A nanobody against a death domain-containing protein from Oscillatoriaceae

The starting design was a nanobody that sat against a mostly helical surface of its target, a death domain-containing protein from Oscillatoriaceae, using all three CDR loops. Nothing was measured in a laboratory: every structure and outcome here was computed.

Target sequence: MAVPQTEEIIRKFISILNQESKKPDSQIFPESAWQKLEDLKKNLEQTNDEPKNIYLIITKWCKENQYTTITSALRSVRQDPIKDDEDPPPPDPRDQPITNISLRTAIEDAQENRQQLIINNE

Starting nanobody: EVQLVESGGGVVQPGGSLRLSCAASGFTISERVMAWYRQAAGIERELIASINLQGSTNYVDSVKGRFTISRDNSENTMYLQMNSLRAEDTGLYYCARLNVIDYKPRYWGQGTLVTVSS

Residues are numbered sequentially along each chain, not by an antibody scheme. In CDR1, E31 lay against target I101 and R32 formed salt bridges with target E108 and D109. In CDR2, L53 and Q54 met target S102 and P97. CDR3 placed V100 and I101 against the helix around target A106, while R97 paired with target E112 and D102 with target K22. Each variant was made from the working design, the best so far, and compared with it.

The first variant combined R32I, V33M, S50Y and R97H, and came out far behind in the prediction. The two arginines had supplied salt bridges to target E108, D109 and E112, which isoleucine and a mostly neutral histidine would be unlikely to preserve. The model could not place this variant reliably, so lost charge pairing was only one possible cause.

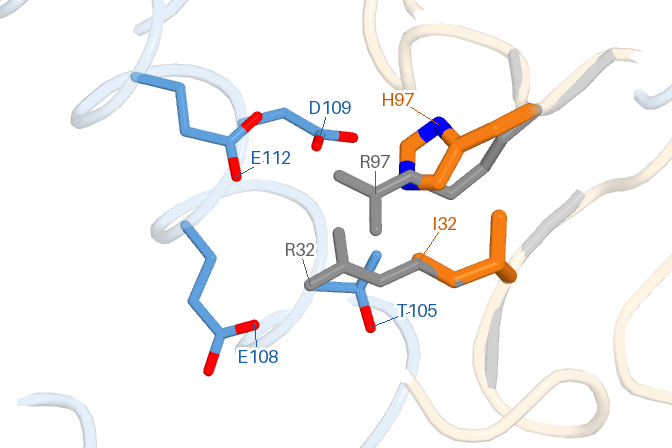
R32I and R97H laid onto the earlier pose near target T105, E108, D109 and E112, with old side chains gray, new ones orange and target residues blue. In every panel, a dashed line is a polar contact in that particular model; some don't hold up in repeat predictions, and the text doesn't count them.

The CDR3 replacements N99Y and V100I made the nanobody more likely to bind, by the model. Y99 gave up the asparagine's hydrogen bond to target N113, but lay along D109, E112 and N113 and hydrogen-bonded to E112. I100 kept the backbone hydrogen bond to target D109 and, being one carbon larger, also reached S102. Broader coverage of the helix plausibly helped, and both replacements entered the working design.

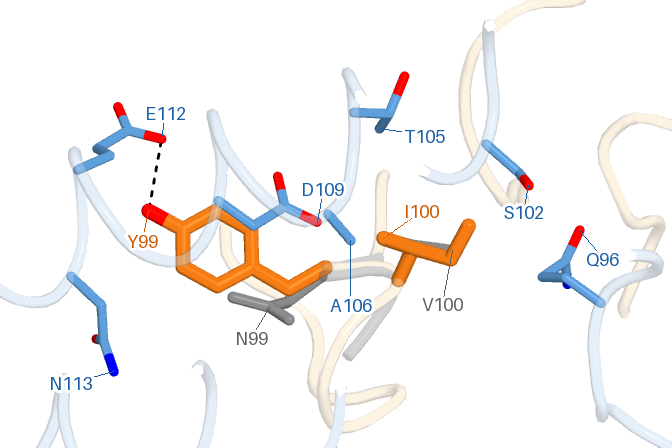
N99Y and V100I beside target S102, T105, D109, E112 and N113.

With V33P, S50G, I100V and R106T, the design fell far behind in the prediction. Only I100 had been firmly engaged, against target Q96, S102, T105 and A106. No trustworthy complex emerged, but proline and glycine may have unsettled the strands supporting CDR1 and CDR2.

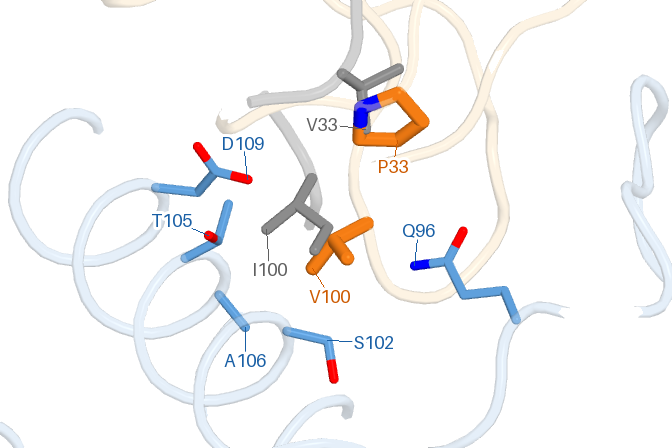
I100V and V33P with target Q96, S102, T105, A106 and D109.

A variant carrying S50Y, N52T and Y103K was much less likely to bind, by the model. N52 had rested on target Q96, and Y103 had hydrogen-bonded to Q96 and the backbone of target R94. The new arrangement was uncertain, though lysine would replace an aromatic ring with a positive charge near that arginine.

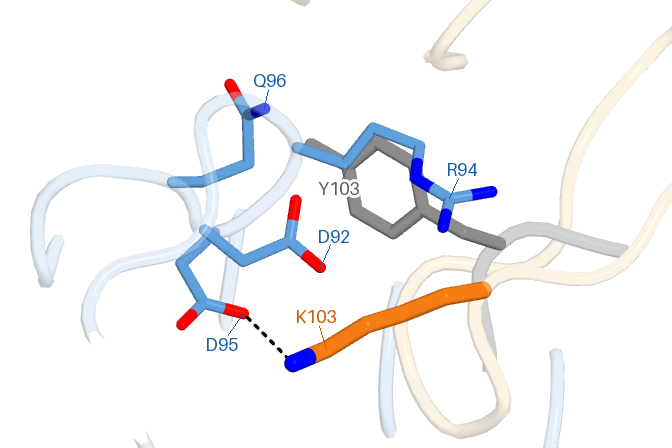
Y103K near target D92, R94, D95 and Q96.

R32H, N52D and Y103G together came out far behind in the prediction. The variant had no dependable placement, leaving only the old contacts as a guide. Histidine would probably weaken the salt bridges to target E108 and D109, aspartate would bring charge beside target Q96, and glycine would remove the ring lying on target R94.

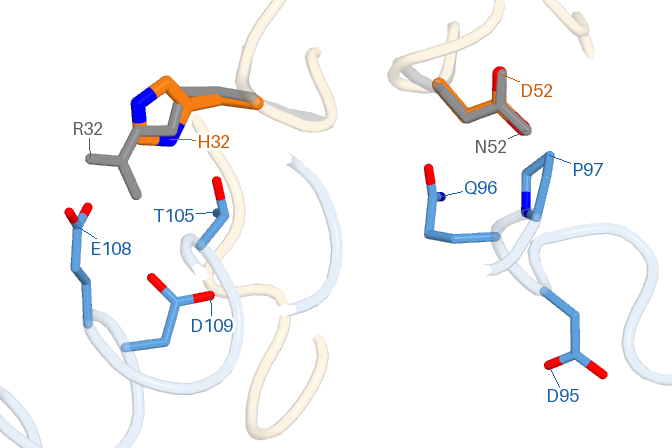
R32H and N52D laid onto the earlier pose near target Q96, T105, E108 and D109.

Next came N52S, Y99V and Y107L, which the model judged much less likely to bind. Both CDR3 tyrosines had hydrogen-bonded to target E112, something neither a valine nor a leucine side chain can do. Leaving that carboxylate with fewer partners may have been costly, although the new contacts could not be established.

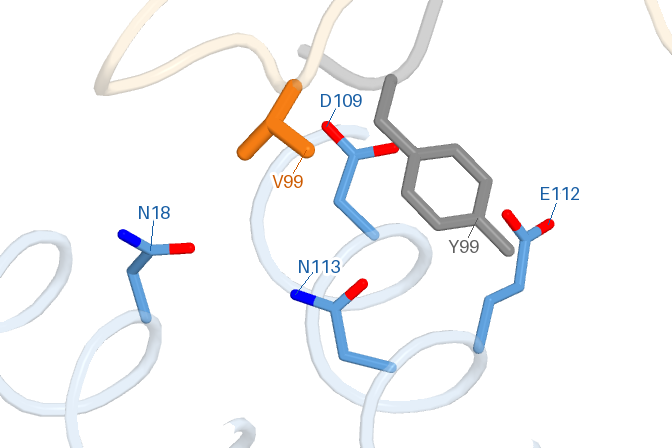
Y99V with target N18, D109, E112 and N113.

The pair N58S and Y103Q came out behind in the prediction. In CDR2, the shorter S58 lost contact with target R94. In CDR3, Q103 only brushed target D92, D95 and Q96, without the tyrosine's hydrogen bonds. Both changes loosened the hold on the same stretch of the target, which probably explained the decline.

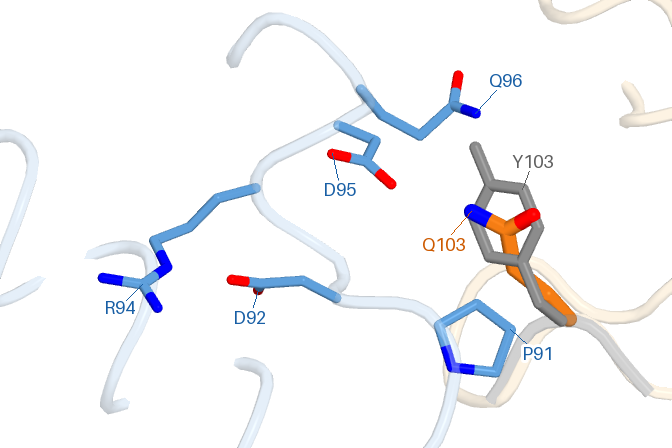
Y103Q beside target D92, R94, D95 and Q96.

Combining V33I, N58Y, Y99N and D102T left the nanobody less likely to bind, by the model. Positions 33 and 102 stayed peripheral, but Y58 lost target R94 and N99 merely grazed the helix that tyrosine had covered. Binder I101 also shifted from target D109 and A110 toward I14, suggesting that CDR3 was less well seated.

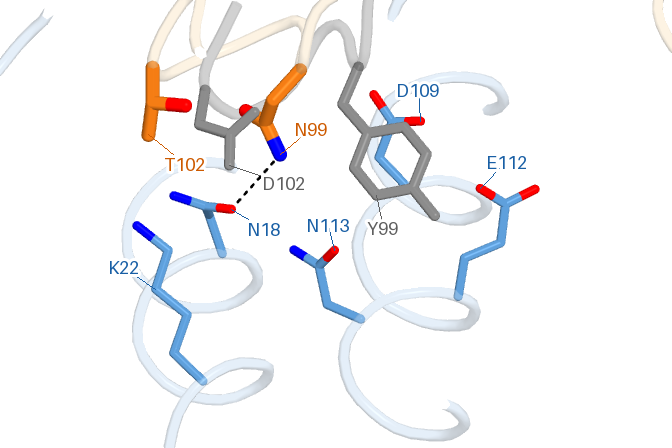
Y99N and D102T near target N18, K22, D109, E112 and N113.

Q54I with D102H finished behind in the prediction. I54 lay on target P97 as glutamine had, and H102 remained only lightly in touch with target N18 and K22, now also P91. Removing a negative charge near K22 may have hurt, as may the accompanying loss of the hydrogen bond from binder Y99 to target E112.

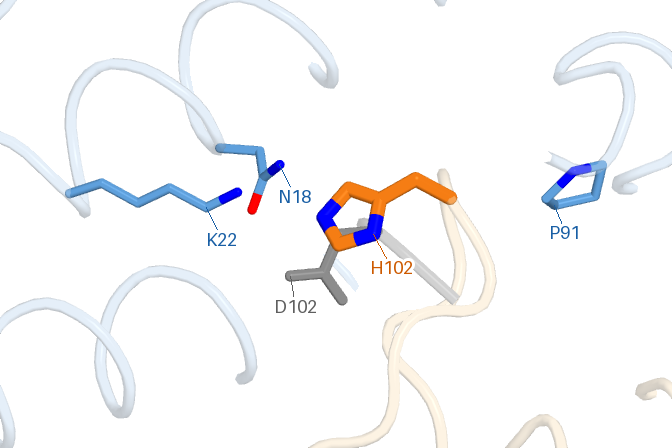
D102H with target N18, K22 and P91.

The replacements N52G, Y99R and D102L gave a design much less likely to bind, by the model. They removed the side chains that had met target Q96 and E112, along with the acid near target K22. Arginine might seem suited to the acidic helix, but with simultaneous changes and no reliable structure, its own effect was unknown.

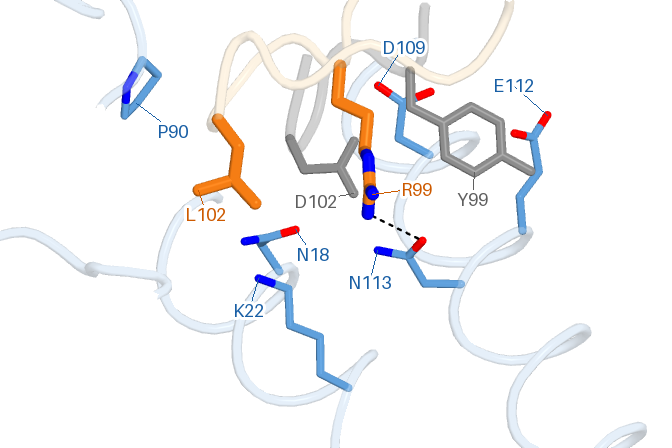
Y99R and D102L near target K22, D109, E112 and N113.

R32H with Y99N came out about level in the prediction, and the working design stayed as it was. H32 lost the salt bridges to target E108 and D109. Meanwhile N99 hydrogen-bonded to target N113 and the D109 backbone, binder I100 gained packing against D109, and binder D102 bonded to N113. These gains may have offset the loss, and in this setting R32 was dispensable.

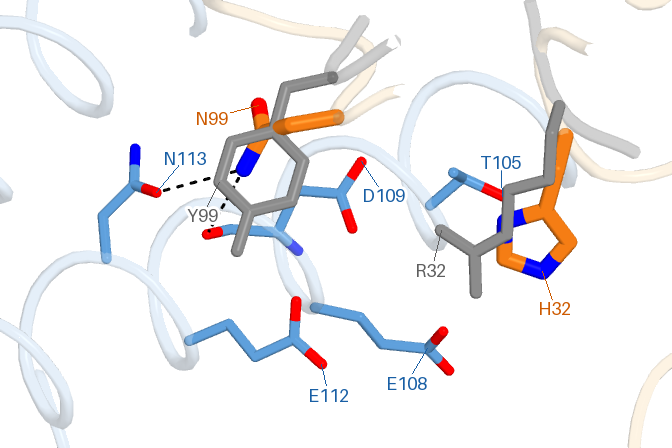
Y99N and R32H beside target T105, E108, D109, E112 and N113.

A variant with T28P, N58Y and I100V came out ahead in the prediction. Y58 settled on target P91 in place of R94. The smaller V100 covered less of the helix, but neighbouring binder I101 gained target L17 and a backbone hydrogen bond to D109. P28, in CDR1, had no lasting target contact and might have acted by stiffening its loop. No single replacement could be credited, and all three joined the working design.

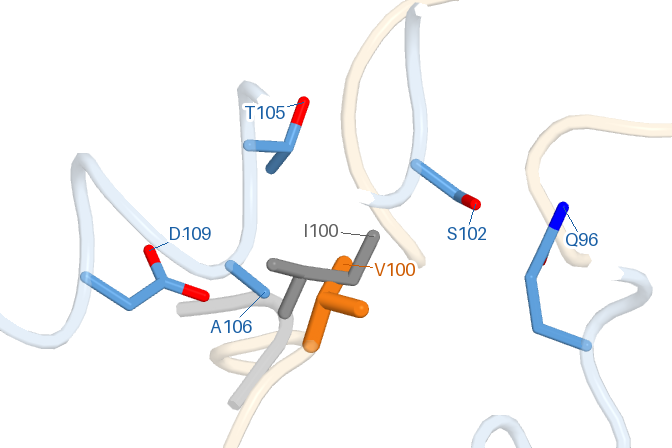
I100V with target Q96, S102, T105, A106 and D109.

R32Y, L53P and R106W made binding much less likely, by the model. L53 had nestled against target Q96, I101 and S102, with a backbone hydrogen bond to Q96. Proline could have distorted that CDR2 turn, while the two aromatic replacements added bulk and removed positive charge. The predicted complex was too uncertain to separate these explanations.

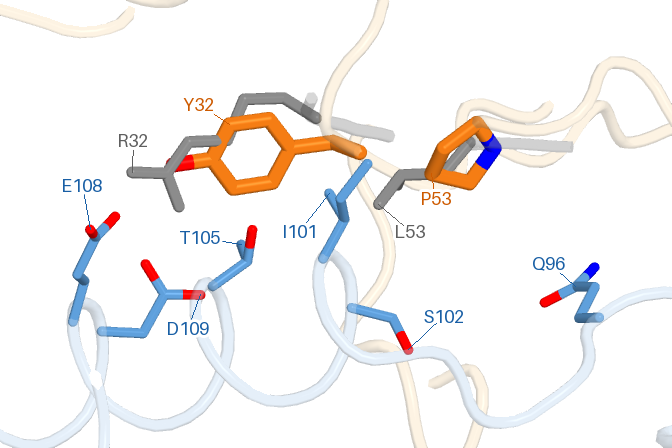
R32Y and L53P near target Q96, I101, S102, E108 and D109.

Y99N and V100I left the prediction essentially unchanged and were not carried forward. N99 traded the tyrosine's hydrogen bond to target E112 for one to N113. I100 added packing against target Q96, A106 and D109, while binder I101 lost target L17 and moved its backbone hydrogen bond from D109 to N18. The exchanges apparently balanced.

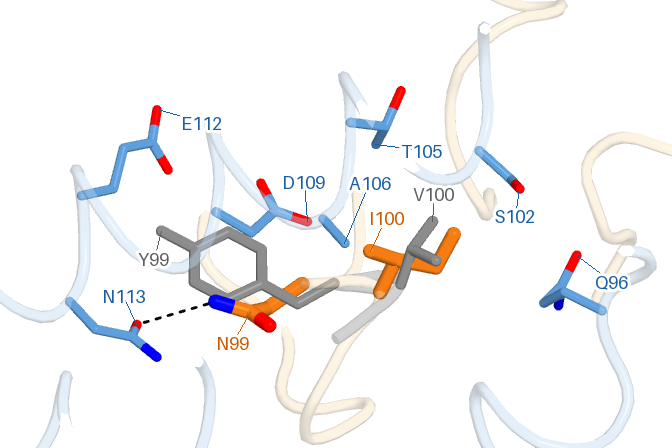
V100I and Y99N beside target Q96, A106, D109, E112 and N113.

With Y58N, Y99N, V100I and I101L, the nanobody was more likely to bind, by the model, and this became the working design. N58 let go of target P91, N99 hydrogen-bonded to target N113 and the D109 backbone, and I100 covered target T105, A106 and D109. L101 kept target N18, A106, D109 and A110 but lost L17 and the backbone bond to D109. Binder R106 left the like-charged target K22 and bonded to N113. Since the changes at 99 and 100 alone had been neutral, the gain probably involved Y58N, I101L or both.

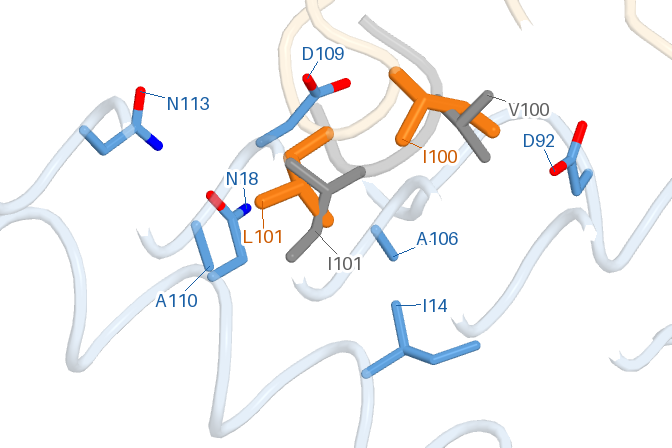
I101L and V100I with target I14, N18, A106, D109 and A110.

E31D, N58Y, I100V and L101I together came out far behind in the prediction. D31 kept the contacts with target I101 and T105, binder V100 and I101 met the same residues as their predecessors, and Y58 regained target P91. The contacts did not explain so large a drop.

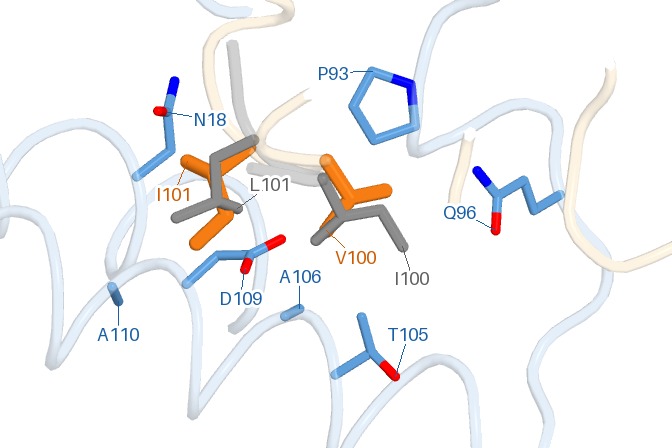
I100V and L101I near target N18, T105, A106, D109 and A110.

The best design overall was the variant made with Y58N, Y99N, V100I and I101L. It differed from the start only by T28P, V100I and I101L, yet came out far ahead of it in the prediction, with a confidently modelled interface.

Final nanobody: EVQLVESGGGVVQPGGSLRLSCAASGFPISERVMAWYRQAAGIERELIASINLQGSTNYVDSVKGRFTISRDNSENTMYLQMNSLRAEDTGLYYCARLNILDYKPRYWGQGTLVTVSS

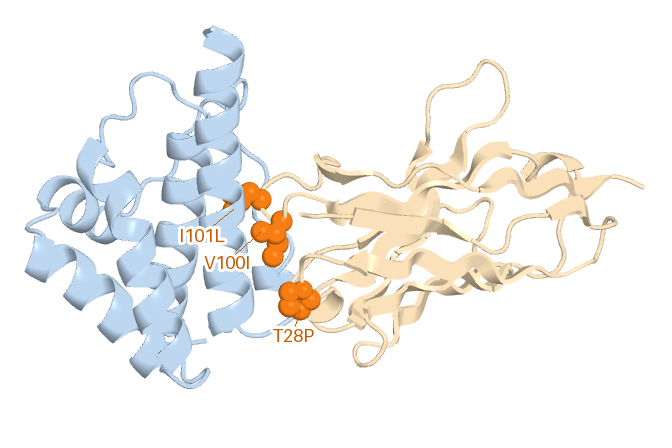
The whole final complex, with the target pale blue, the binder pale orange and the side chains that differ from the start as orange spheres.

The predictions favored a binder centred on the target helix from I101 to N113. Aliphatic side chains at binder positions 100 and 101, isoleucine and leucine in the best combination, covered target T105, A106, D109 and A110, with binder E31 and L53 packing near the start of that helix. Polar partners surrounded this core: asparagine or tyrosine at 99, R106 for target N113, Y107 for target E112 and D102 for target K22. R32 complemented target E108 and D109, although histidine was tolerated alongside N99.

The predictions disfavored combinations that put proline at binder position 33 or 53, or replaced S50, N52, D102, Y103 or Y107. Each of those warnings came from replacements made in groups, so none was established for one position alone. Overall, the model preferred modest changes of shape in the hydrophobic core, with hydrogen-bonding and charged partners kept around it.